Designing a minibinder against LptE

The minibinder in this post covers a patch of LptE, an LPS-assembly lipoprotein from Betaproteobacteria, where an acid-rich helix runs beside an exposed strand. The binder has 83 residues. Its first helix lies against the target helix, its second strand pairs with the target strand, and its second helix reaches the target's N-terminal segment.

Target sequence: MAARLSRRLWLSAVAAPLLLSACGFQLRGAPSFAFRSIQLGFSPRSELGIEVRRQLVAAPDMRVVEASKDAEVVLEVFEDSSDRYVTGKTSTGQVREIAVRARLRFRLRTPDGRELIPETLIQPNLVLSYNESAALAKESEEAEVLREMRQDITQQLMRRLAAAKL

Starting binder: GFYTVEIEVKVKSEEEVRRVRFLLLKLNRLLLERFNASPEAIPIPSWIEGNIVRIKIKLDKSLVKSQEEAERVVEEELKKALQ

The predicted pose of the binder on its target:
Amino acid sequence: MAARLSRRLWLSAVAAPLLLSACGFQLRGAPSFAFRSIQLGFSPRSELGIEVRRQLVAAPDMRVVEASKDAEVVLEVFEDSSDRYVTGKTSTGQVREIAVRARLRFRLRTPDGRELIPETLIQPNLVLSYNESAALAKESEEAEVLREMRQDITQQLMRRLAAAKL
Amino acid sequence: GFYTVEIEVKVKSEEEVRRVRFLLLKLNRLLLERFNASPEAIPIPSWIEGNIVRIKIKLDKSLVKSQEEAERVVEEELKKALQ
């Protein structure tokens, strides 16, 4: 990937050789969880829920269970949505910028109700600018961005789950 | 108002566009965390022109004191995002 940065940005910010050396020494253990079973509160049709489940079942000794009584922790999902909104227009009123946003609002608790992670909102946001002639291509780009946002939410959620203590 | 930091990234494939977008998601999160700010204070519009992704990182003027500070902050957080 070739990058061209404008105005006083530092090209030596590309630290690829140093990052490669760090990878050679980094701990290779998977993140561990304080729990070994979890019930997920996502809708069955949730694209985000599918991604979260996939990453959890890849963890050693982790079980995703269907009933909260069988789980050490319960992930409650209060919001799992995406939207878009206009953030910029041309002087003639044409839409020039659209923000695309995904939202996960959740809580982690034990089955008996003790709160392990308080209600938390993860909401990545990206703004897409339009050239005036490319409306169909922009819909495809929005779909790609939403997929990438779900991956980002999942990574953030996994870090928080790994940090949780019973 | 905003201070704006402009970046162009040349891309050769759809996979490289996806990598740039992941970079922008991470950069946006790092900037929002740094300033404890709402997304409206740090919009990062981007678009694709041919084989270039153009990016405008906008920082609300309440968050930084000058264009020079905006550039330094973006550089610092971009370095973190690239790690």
């Amino acid at each position: 990937m070739a990058a061209r940065l404008s105005r006083r940005l530092w090209l030596s910010a590309v630290a690829a050789p140093l990052l490669l050396s760090a990878c050679g020494f980094q701990l290779r253990g998977a993140p561990s969880f304080a729990f070994r079973s979890i019930q997920l509160g996502f809708s069955p049709r949730s694209e985000l829920g599918i991604e979260v489940r996939r990453q959890l079942v890849a963890a050693p000794d982790m079980r995703v269970v269907e009933a909260s009584k069988d789980a050490e922790v319960v992930l409650e999902v209060f919001e799992d949505s995406s939207d878009r909104y206009v953030t910029g227009k041309t002087s003639t009123g044409q839409v020039r910028e659209i923000a695309v946003r995904a939202r996960l609002r959740f809580r982690l608790r034990t089955p008996d109700g003790r709160e392990l992670i308080p209600e938390t909102l993860i909401q990545p946001n990206l703004v897409l600018s339009y050239n005036e002639s490319a409306a169909l291509a922009k819909e495809s780009e929005e779909a790609e961005v939403l997929r990438e946002m779900r991956q980002d939410i999942t990574q953030q959620l996994m870090r928080r789950l790994a940090a949780a203590k019973l | 108002g905003f201070y704006t930091v402009e970046i162009e990234v040349k891309v050769k494939s759809e996979e490289e566009v996806r990598r740039v977008r992941f970079l922008l998601l991470k950069l946006n999160r790092l900037l929002l965390e740094r300033f404890n700010a709402s997304p409206e204070a740090i919009p990062i519009p981007s678009w694709i022109e041919g084989n270039i992704v153009r990016i405008k990182i906008k920082l609300d003027k309440s968050l930084v004191k000058s264009q020079e500070e905006a550039e330094r902050v973006v550089e610092e957080e971009l370095k973190k995002a690239l790690q």

Every structure here is computed rather than measured, as is every gain, loss and tie. Each round makes substitutions in the parent sequence, meaning the best design so far.

Round 1 tries Glu8Ile in the binder's first strand, where the glutamate has no steady target contact. Against the parent sequence, the predicted outcome is a wash. Isoleucine finds no partner either, although the pose shifts and binder Arg21 gains a salt bridge to target Glu144. The substitution is not kept.

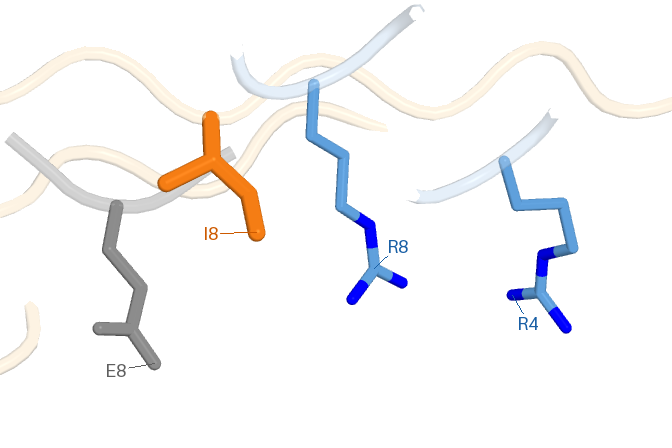
Glu8Ile near target Arg4 and Arg8, with the old side chain gray, the new one orange and target residues blue. Here and below, any dashes link polar atoms that lie close in one sampled model; the description keeps to bonds found in a majority of the models.

Round 2 is Leu24Tyr + Glu71Gln. Leu24, on the first helix, grazes target Leu126, while Glu71, on the second, rests against target Arg7. With both in place, the binder is expected to bind far worse, and it has no reliable pose. Tyrosine may crowd the interface, or glutamine may give up a useful attraction to arginine.

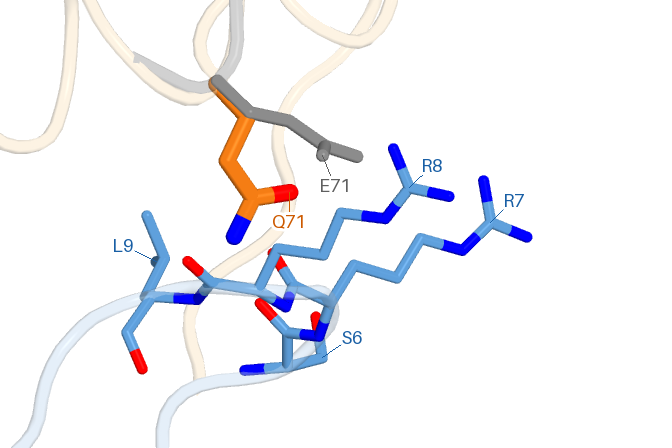
Glu71Gln overlaid on the parent's pose, beside target Ser6, Arg7 and Arg8.

Round 3 tests Lys58Glu + Leu82His. Lys58, in the third strand, forms a salt bridge with target Glu97, and Leu82, in the second helix, brushes target Leu19. According to the prediction, the variant binds worse than the parent sequence. Its placement is uncertain. Repulsion between two glutamates is a plausible cause, though the histidine may contribute.

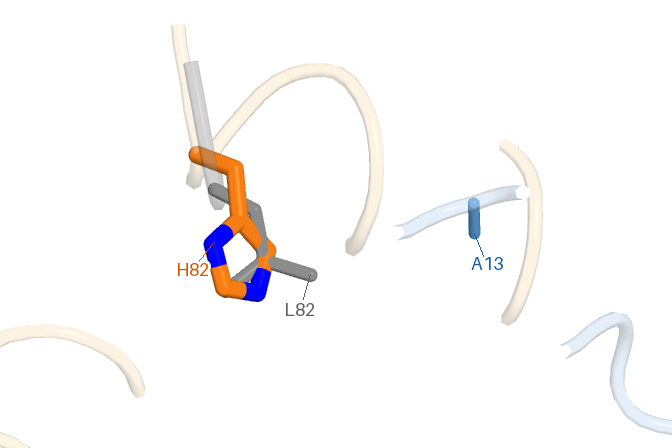
Leu82His overlaid on the parent's pose, near target Ala13.

Round 4 makes Phe22Asn, replacing a first-helix ring that lies against target Glu148 and Gln151. In the model, this binder falls far short of the parent sequence and cannot be placed with confidence. Even polar side chains have carbon stems that a ring can cover, and asparagine is probably too small and polar for that job.

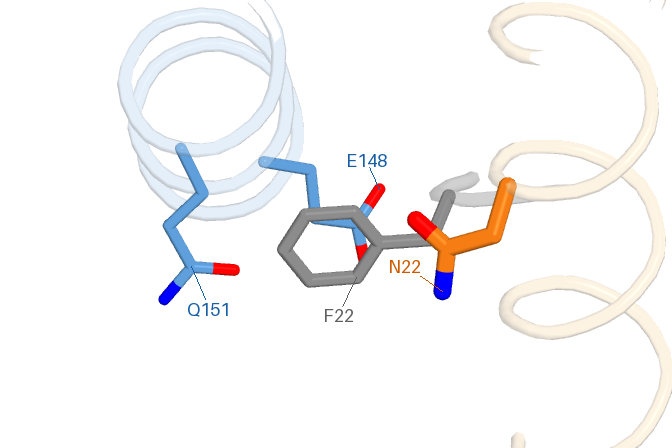
Phe22Asn beside target Glu148 and Gln151.

Round 5 changes two first-helix residues with Arg21Ile + Arg29Lys. Arg21 touches target Val145 and forms salt bridges with Glu141 and Glu148, while Arg29 meets target Gln156 near the like-charged Arg159. The variant suffers a large loss of predicted affinity, with no dependable pose. Isoleucine cannot form salt bridges, which makes it the likelier culprit, but the pair does not isolate it.

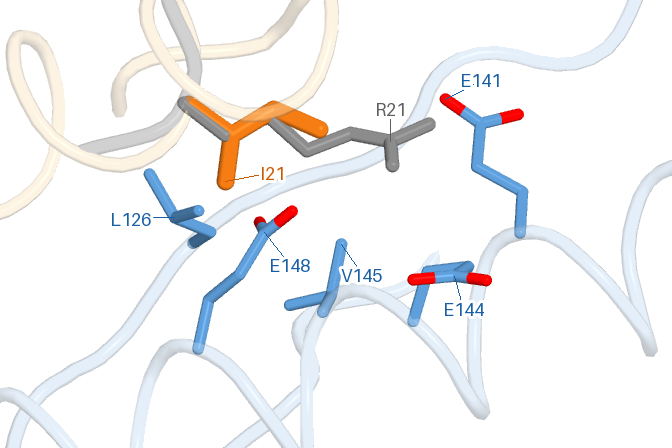
Arg21Ile overlaid on the parent's pose, among target Glu141, Glu144, Val145 and Glu148.

Round 6 is Glu6Ile + Lys58Leu. Glu6, in the first strand, only skims target Ser6, and Lys58 pairs with target Glu97. The model suggests that affinity ends up much lower than before, and it offers no trustworthy pose. Both variants that remove Lys58 fare badly, hinting that its salt bridge helps this parent, though each carries a second substitution.

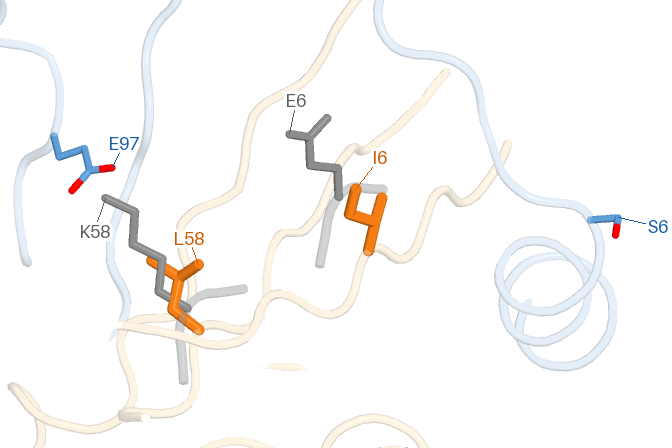
Glu6Ile + Lys58Leu with target Ser6 and Glu97.

Round 7 tries Lys10Glu + Ile44Phe. Lys10, in the first strand, has no regular partner on the target, and Ile44, in the second, lightly touches target Val127. The computed outcome is a large loss, with the pose unresolved. A bulky ring could disturb the strand pairing, but such sparse contacts do not settle the cause.

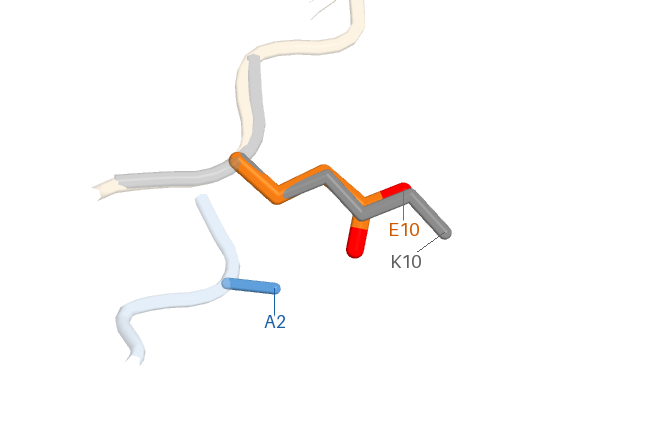
Lys10Glu overlaid on the parent's pose, near target Ala2.

Round 8 returns to the binder's unengaged Glu8 with Glu8Met. With methionine in place, predicted binding is about the same. Met8 grazes target Trp10, and a shifted pose again links binder Arg21 to target Glu144. Neither hydrophobic replacement seems to find much to bury here.

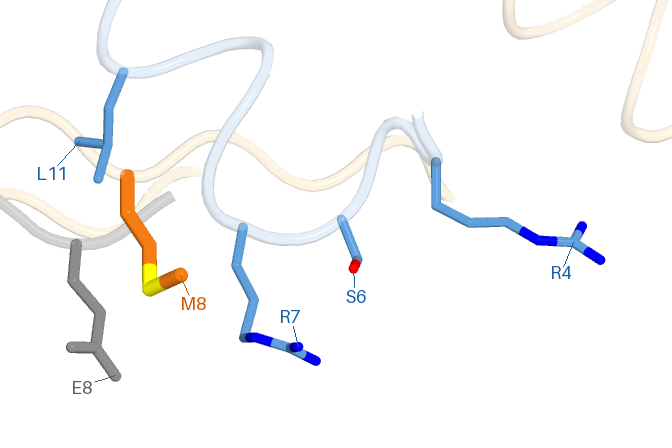
Glu8Met near target Arg4, Ser6, Arg7 and Leu11.

Round 9 alters the second strand with Ile44Met + Trp47Ser. Ile44 brushes target Val127, and Trp47 leans on target Ser129. The prediction has this variant binding much like the parent sequence. Both new residues keep those contacts and, as the pose shifts, binder Ile7 meets target Leu11 and binder Glu8 pairs with target Arg8. The large tryptophan ring appears dispensable in this combination.

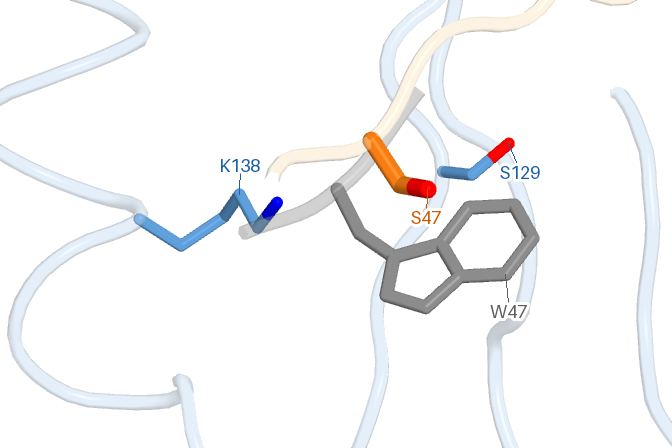
Trp47Ser with target Ser129 and Lys138.

Round 10 makes Ser46Ala, at a second-strand residue whose backbone hydrogen-bonds to the backbones of target Val127 and Ser129. The modelled binder badly underperforms the parent sequence, which is still the starting design, and has no convincing pose. Alanine can make the same backbone bonds, so those contacts do not explain the result. The serine hydroxyl may support the strand's local shape.

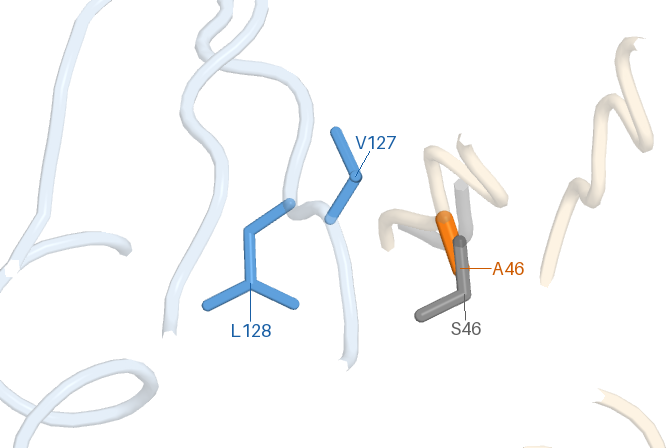
Ser46Ala beside target Val127 and Leu128.

Round 11 tests Leu25Phe on the first helix, where leucine sits against target Leu126, Met149 and Asp152. The variant gains predicted affinity and becomes the parent sequence. Phenylalanine keeps those neighbors and adds target Pro124 and Glu148, probably filling the space between the target's strand and helix more fully. The pose also shifts, bringing binder Glu8, Arg19 and Arg21 to target Arg8, Cys23 and Leu126, respectively.

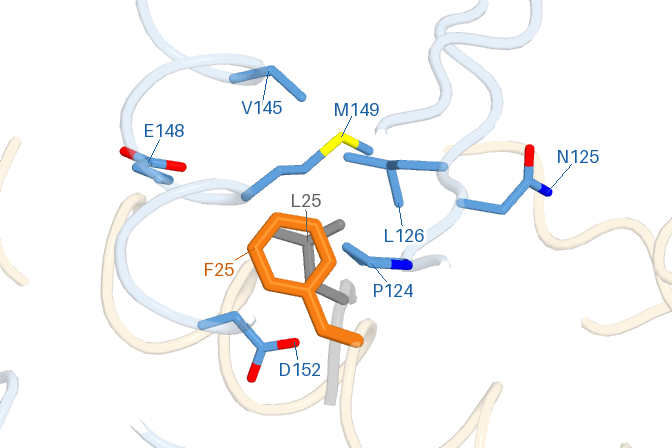
Leu25Phe among target Pro124, Leu126, Glu148, Met149 and Asp152.

Round 12 is Arg19Glu + Pro45Leu. In the current pose, Arg19 on the first helix touches target Cys23, and Pro45 in the second strand touches target Val127. The model puts affinity far higher than before, and both substitutions are carried forward. Glu19 rests on target Leu20, Leu45 spans target Glu97 and Val127, and binder Ile44 gains packing against target Leu126 and a backbone hydrogen bond to Val127. Removing proline's constraint may let the strands pair more regularly, although neither substitution can be credited alone.

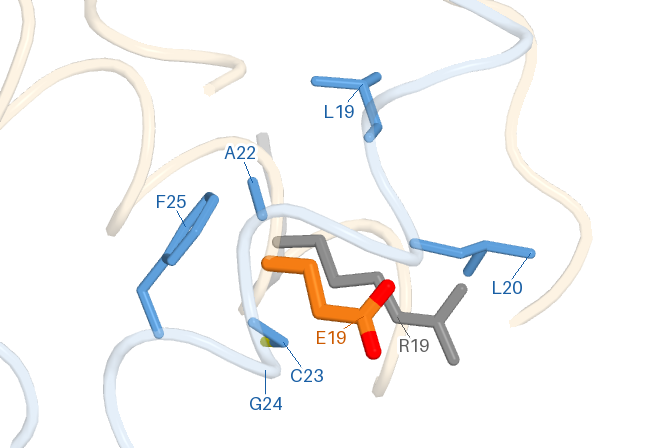
Arg19Glu near target Leu19, Leu20 and Cys23.

Round 13 reverses a charge with Arg29Asp. The arginine now forms a salt bridge with target Asp152, while still touching Gln156 and lying near Arg159. The predicted outcome is a loss. Asp29 barely reaches Gln156, and fresh contacts from binder Asn28, Leu32 and Pro39 to target Gln123 or Asn125 do not compensate. Pairing with Asp152 seems to matter more than relieving repulsion from Arg159.

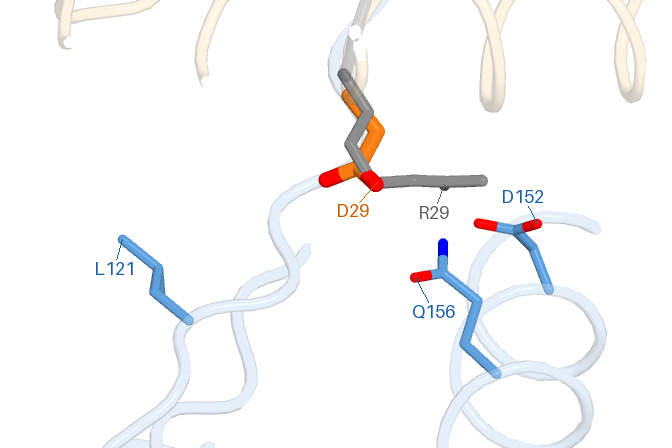
Arg29Asp with target Leu121, Asp152 and Gln156.

Round 14 tries Leu78Tyr, at a second-helix position with no lasting target contact. With tyrosine there, the binder is expected to bind about equally well, so leucine stays. Tyr78 settles against target Leu11 while binder Ile7 loses its hold on that residue, which looks like an even trade.

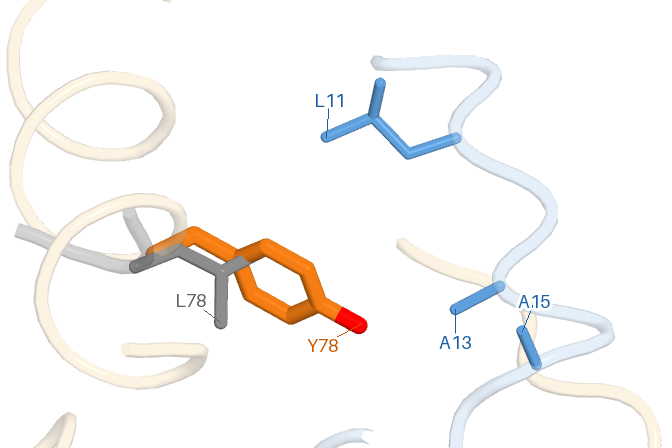
Leu78Tyr near target Leu11, Ala13 and Ala15.

Round 15 is Gln67Glu + Gln83Phe. Gln67, in the second helix, skims target Arg7, and the terminal Gln83 has no steady partner. By the prediction, the variant binds about as well as the parent sequence. The pose shifts, but Glu67 only grazes target Arg4 and Phe83 remains unengaged, so both are probably too peripheral to matter.

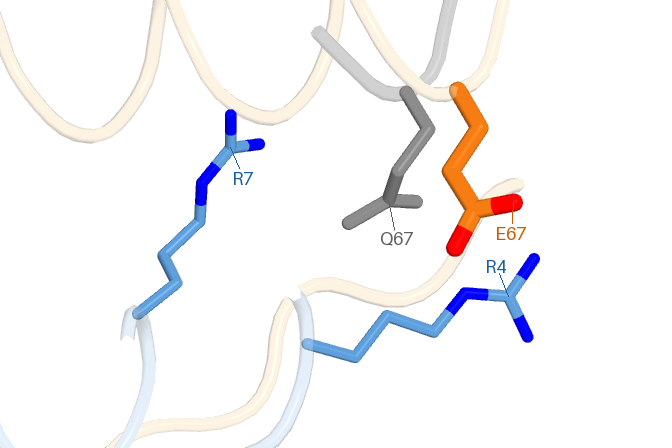
Gln67Glu near target Arg4 and Arg7.

Round 16 makes Trp47His, where the tryptophan still leans on target Ser129. The binder bearing histidine outperforms the parent sequence in the model and replaces it. His47 lies against target Ser129, Tyr130 and Asn131, and hydrogen-bonds to Asn131 and the Ser129 backbone. Since serine is tolerated here in round 9, well-placed polar atoms likely count for more than bulk.

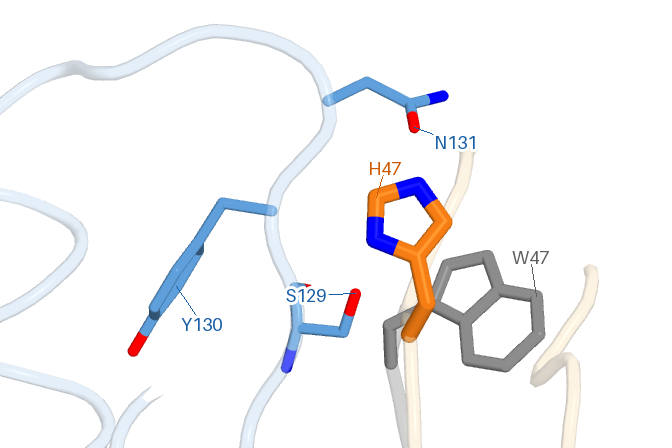
Trp47His beside target Ser129, Tyr130 and Asn131.

Round 17 tests Glu75Asp in the second helix. Glu75 touches target Trp10 in the starting design but has no steady contact in this parent. The variant roughly keeps its predicted affinity and is not adopted. Asp75 brushes Trp10, and binder Pro39 meets target Gln123 in a shifted pose. Shortening a loosely engaged acid apparently changes little.

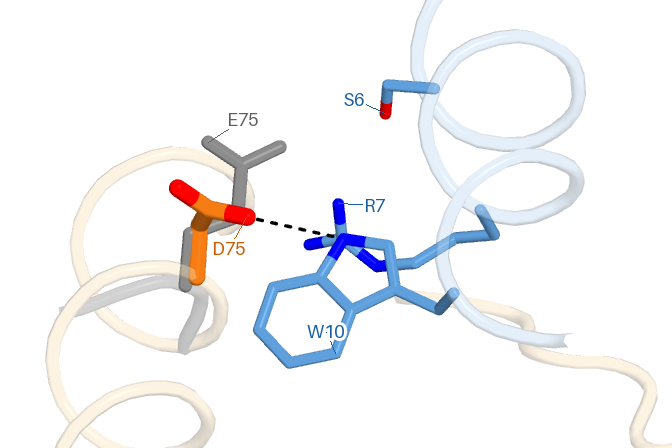
Glu75Asp near target Ser6, Arg7 and Trp10.

Round 18 tries Glu71Met, replacing a glutamate that lies against target Arg7 and forms a salt bridge with it. The model leaves affinity about where it was, and the parent sequence stands. Met71 only skims target Ser6 and Trp10, and binder Arg29 loses its bridge to target Asp152. The contacts do not explain the tie, but it suggests that neither bridge is essential, and that round 13 may partly reflect placing an acid near Asp152.

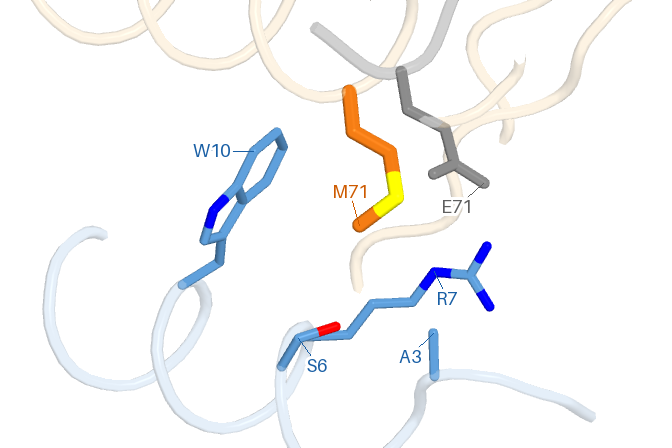
Glu71Met near target Ser6, Arg7 and Trp10.

The best design overall comes from round 16. It carries Arg19Glu + Leu25Phe + Pro45Leu + Trp47His, has a confidently modelled interface, and is predicted to bind far better than the start.

Final binder: GFYTVEIEVKVKSEEEVREVRFLLFKLNRLLLERFNASPEAIPILSHIEGNIVRIKIKLDKSLVKSQEEAERVVEEELKKALQ

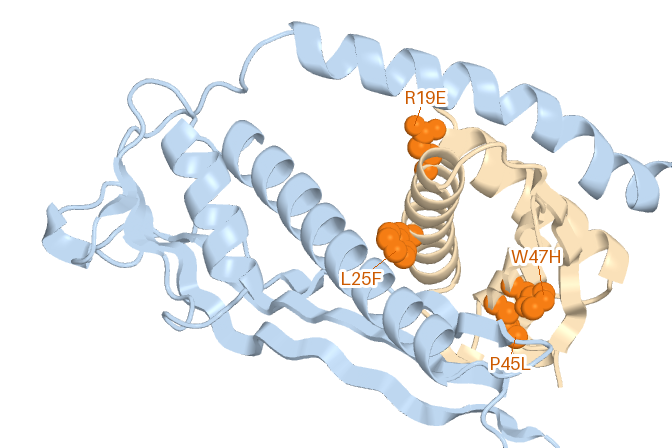
The final complex, with the target pale blue, the binder pale orange and side chains that differ from the start as orange spheres.

The predictions favor a binder that holds LptE's helix and strand together. On the binder's first helix, that means aromatic rings at positions 22 and 25, the latter reaching target Pro124, Leu126 and Met149. Arginines at 21 and 29 complement the target's acidic run of Glu141, Glu144, Glu148 and Asp152. On the second strand, the favored arrangement has Ile44 and Ser46 pairing with the target backbone and His47 hydrogen-bonding to target Ser129 and Asn131. Leucine at 45 is preferred to proline, at least alongside Glu19.

The predictions argue against asparagine at binder position 22, aspartate at 29 and alanine at 46. Paired substitutions also warn, less firmly, against large rings at 24 and 44 and against removing the positive charge at 21 or 58, although Lys58 is not among the final contacts. Substitutions at 8, 67, 75, 78 and 83 make little computed difference, so what this target chiefly seems to want is close packing, matched charge and backbone pairing along its helix and strand.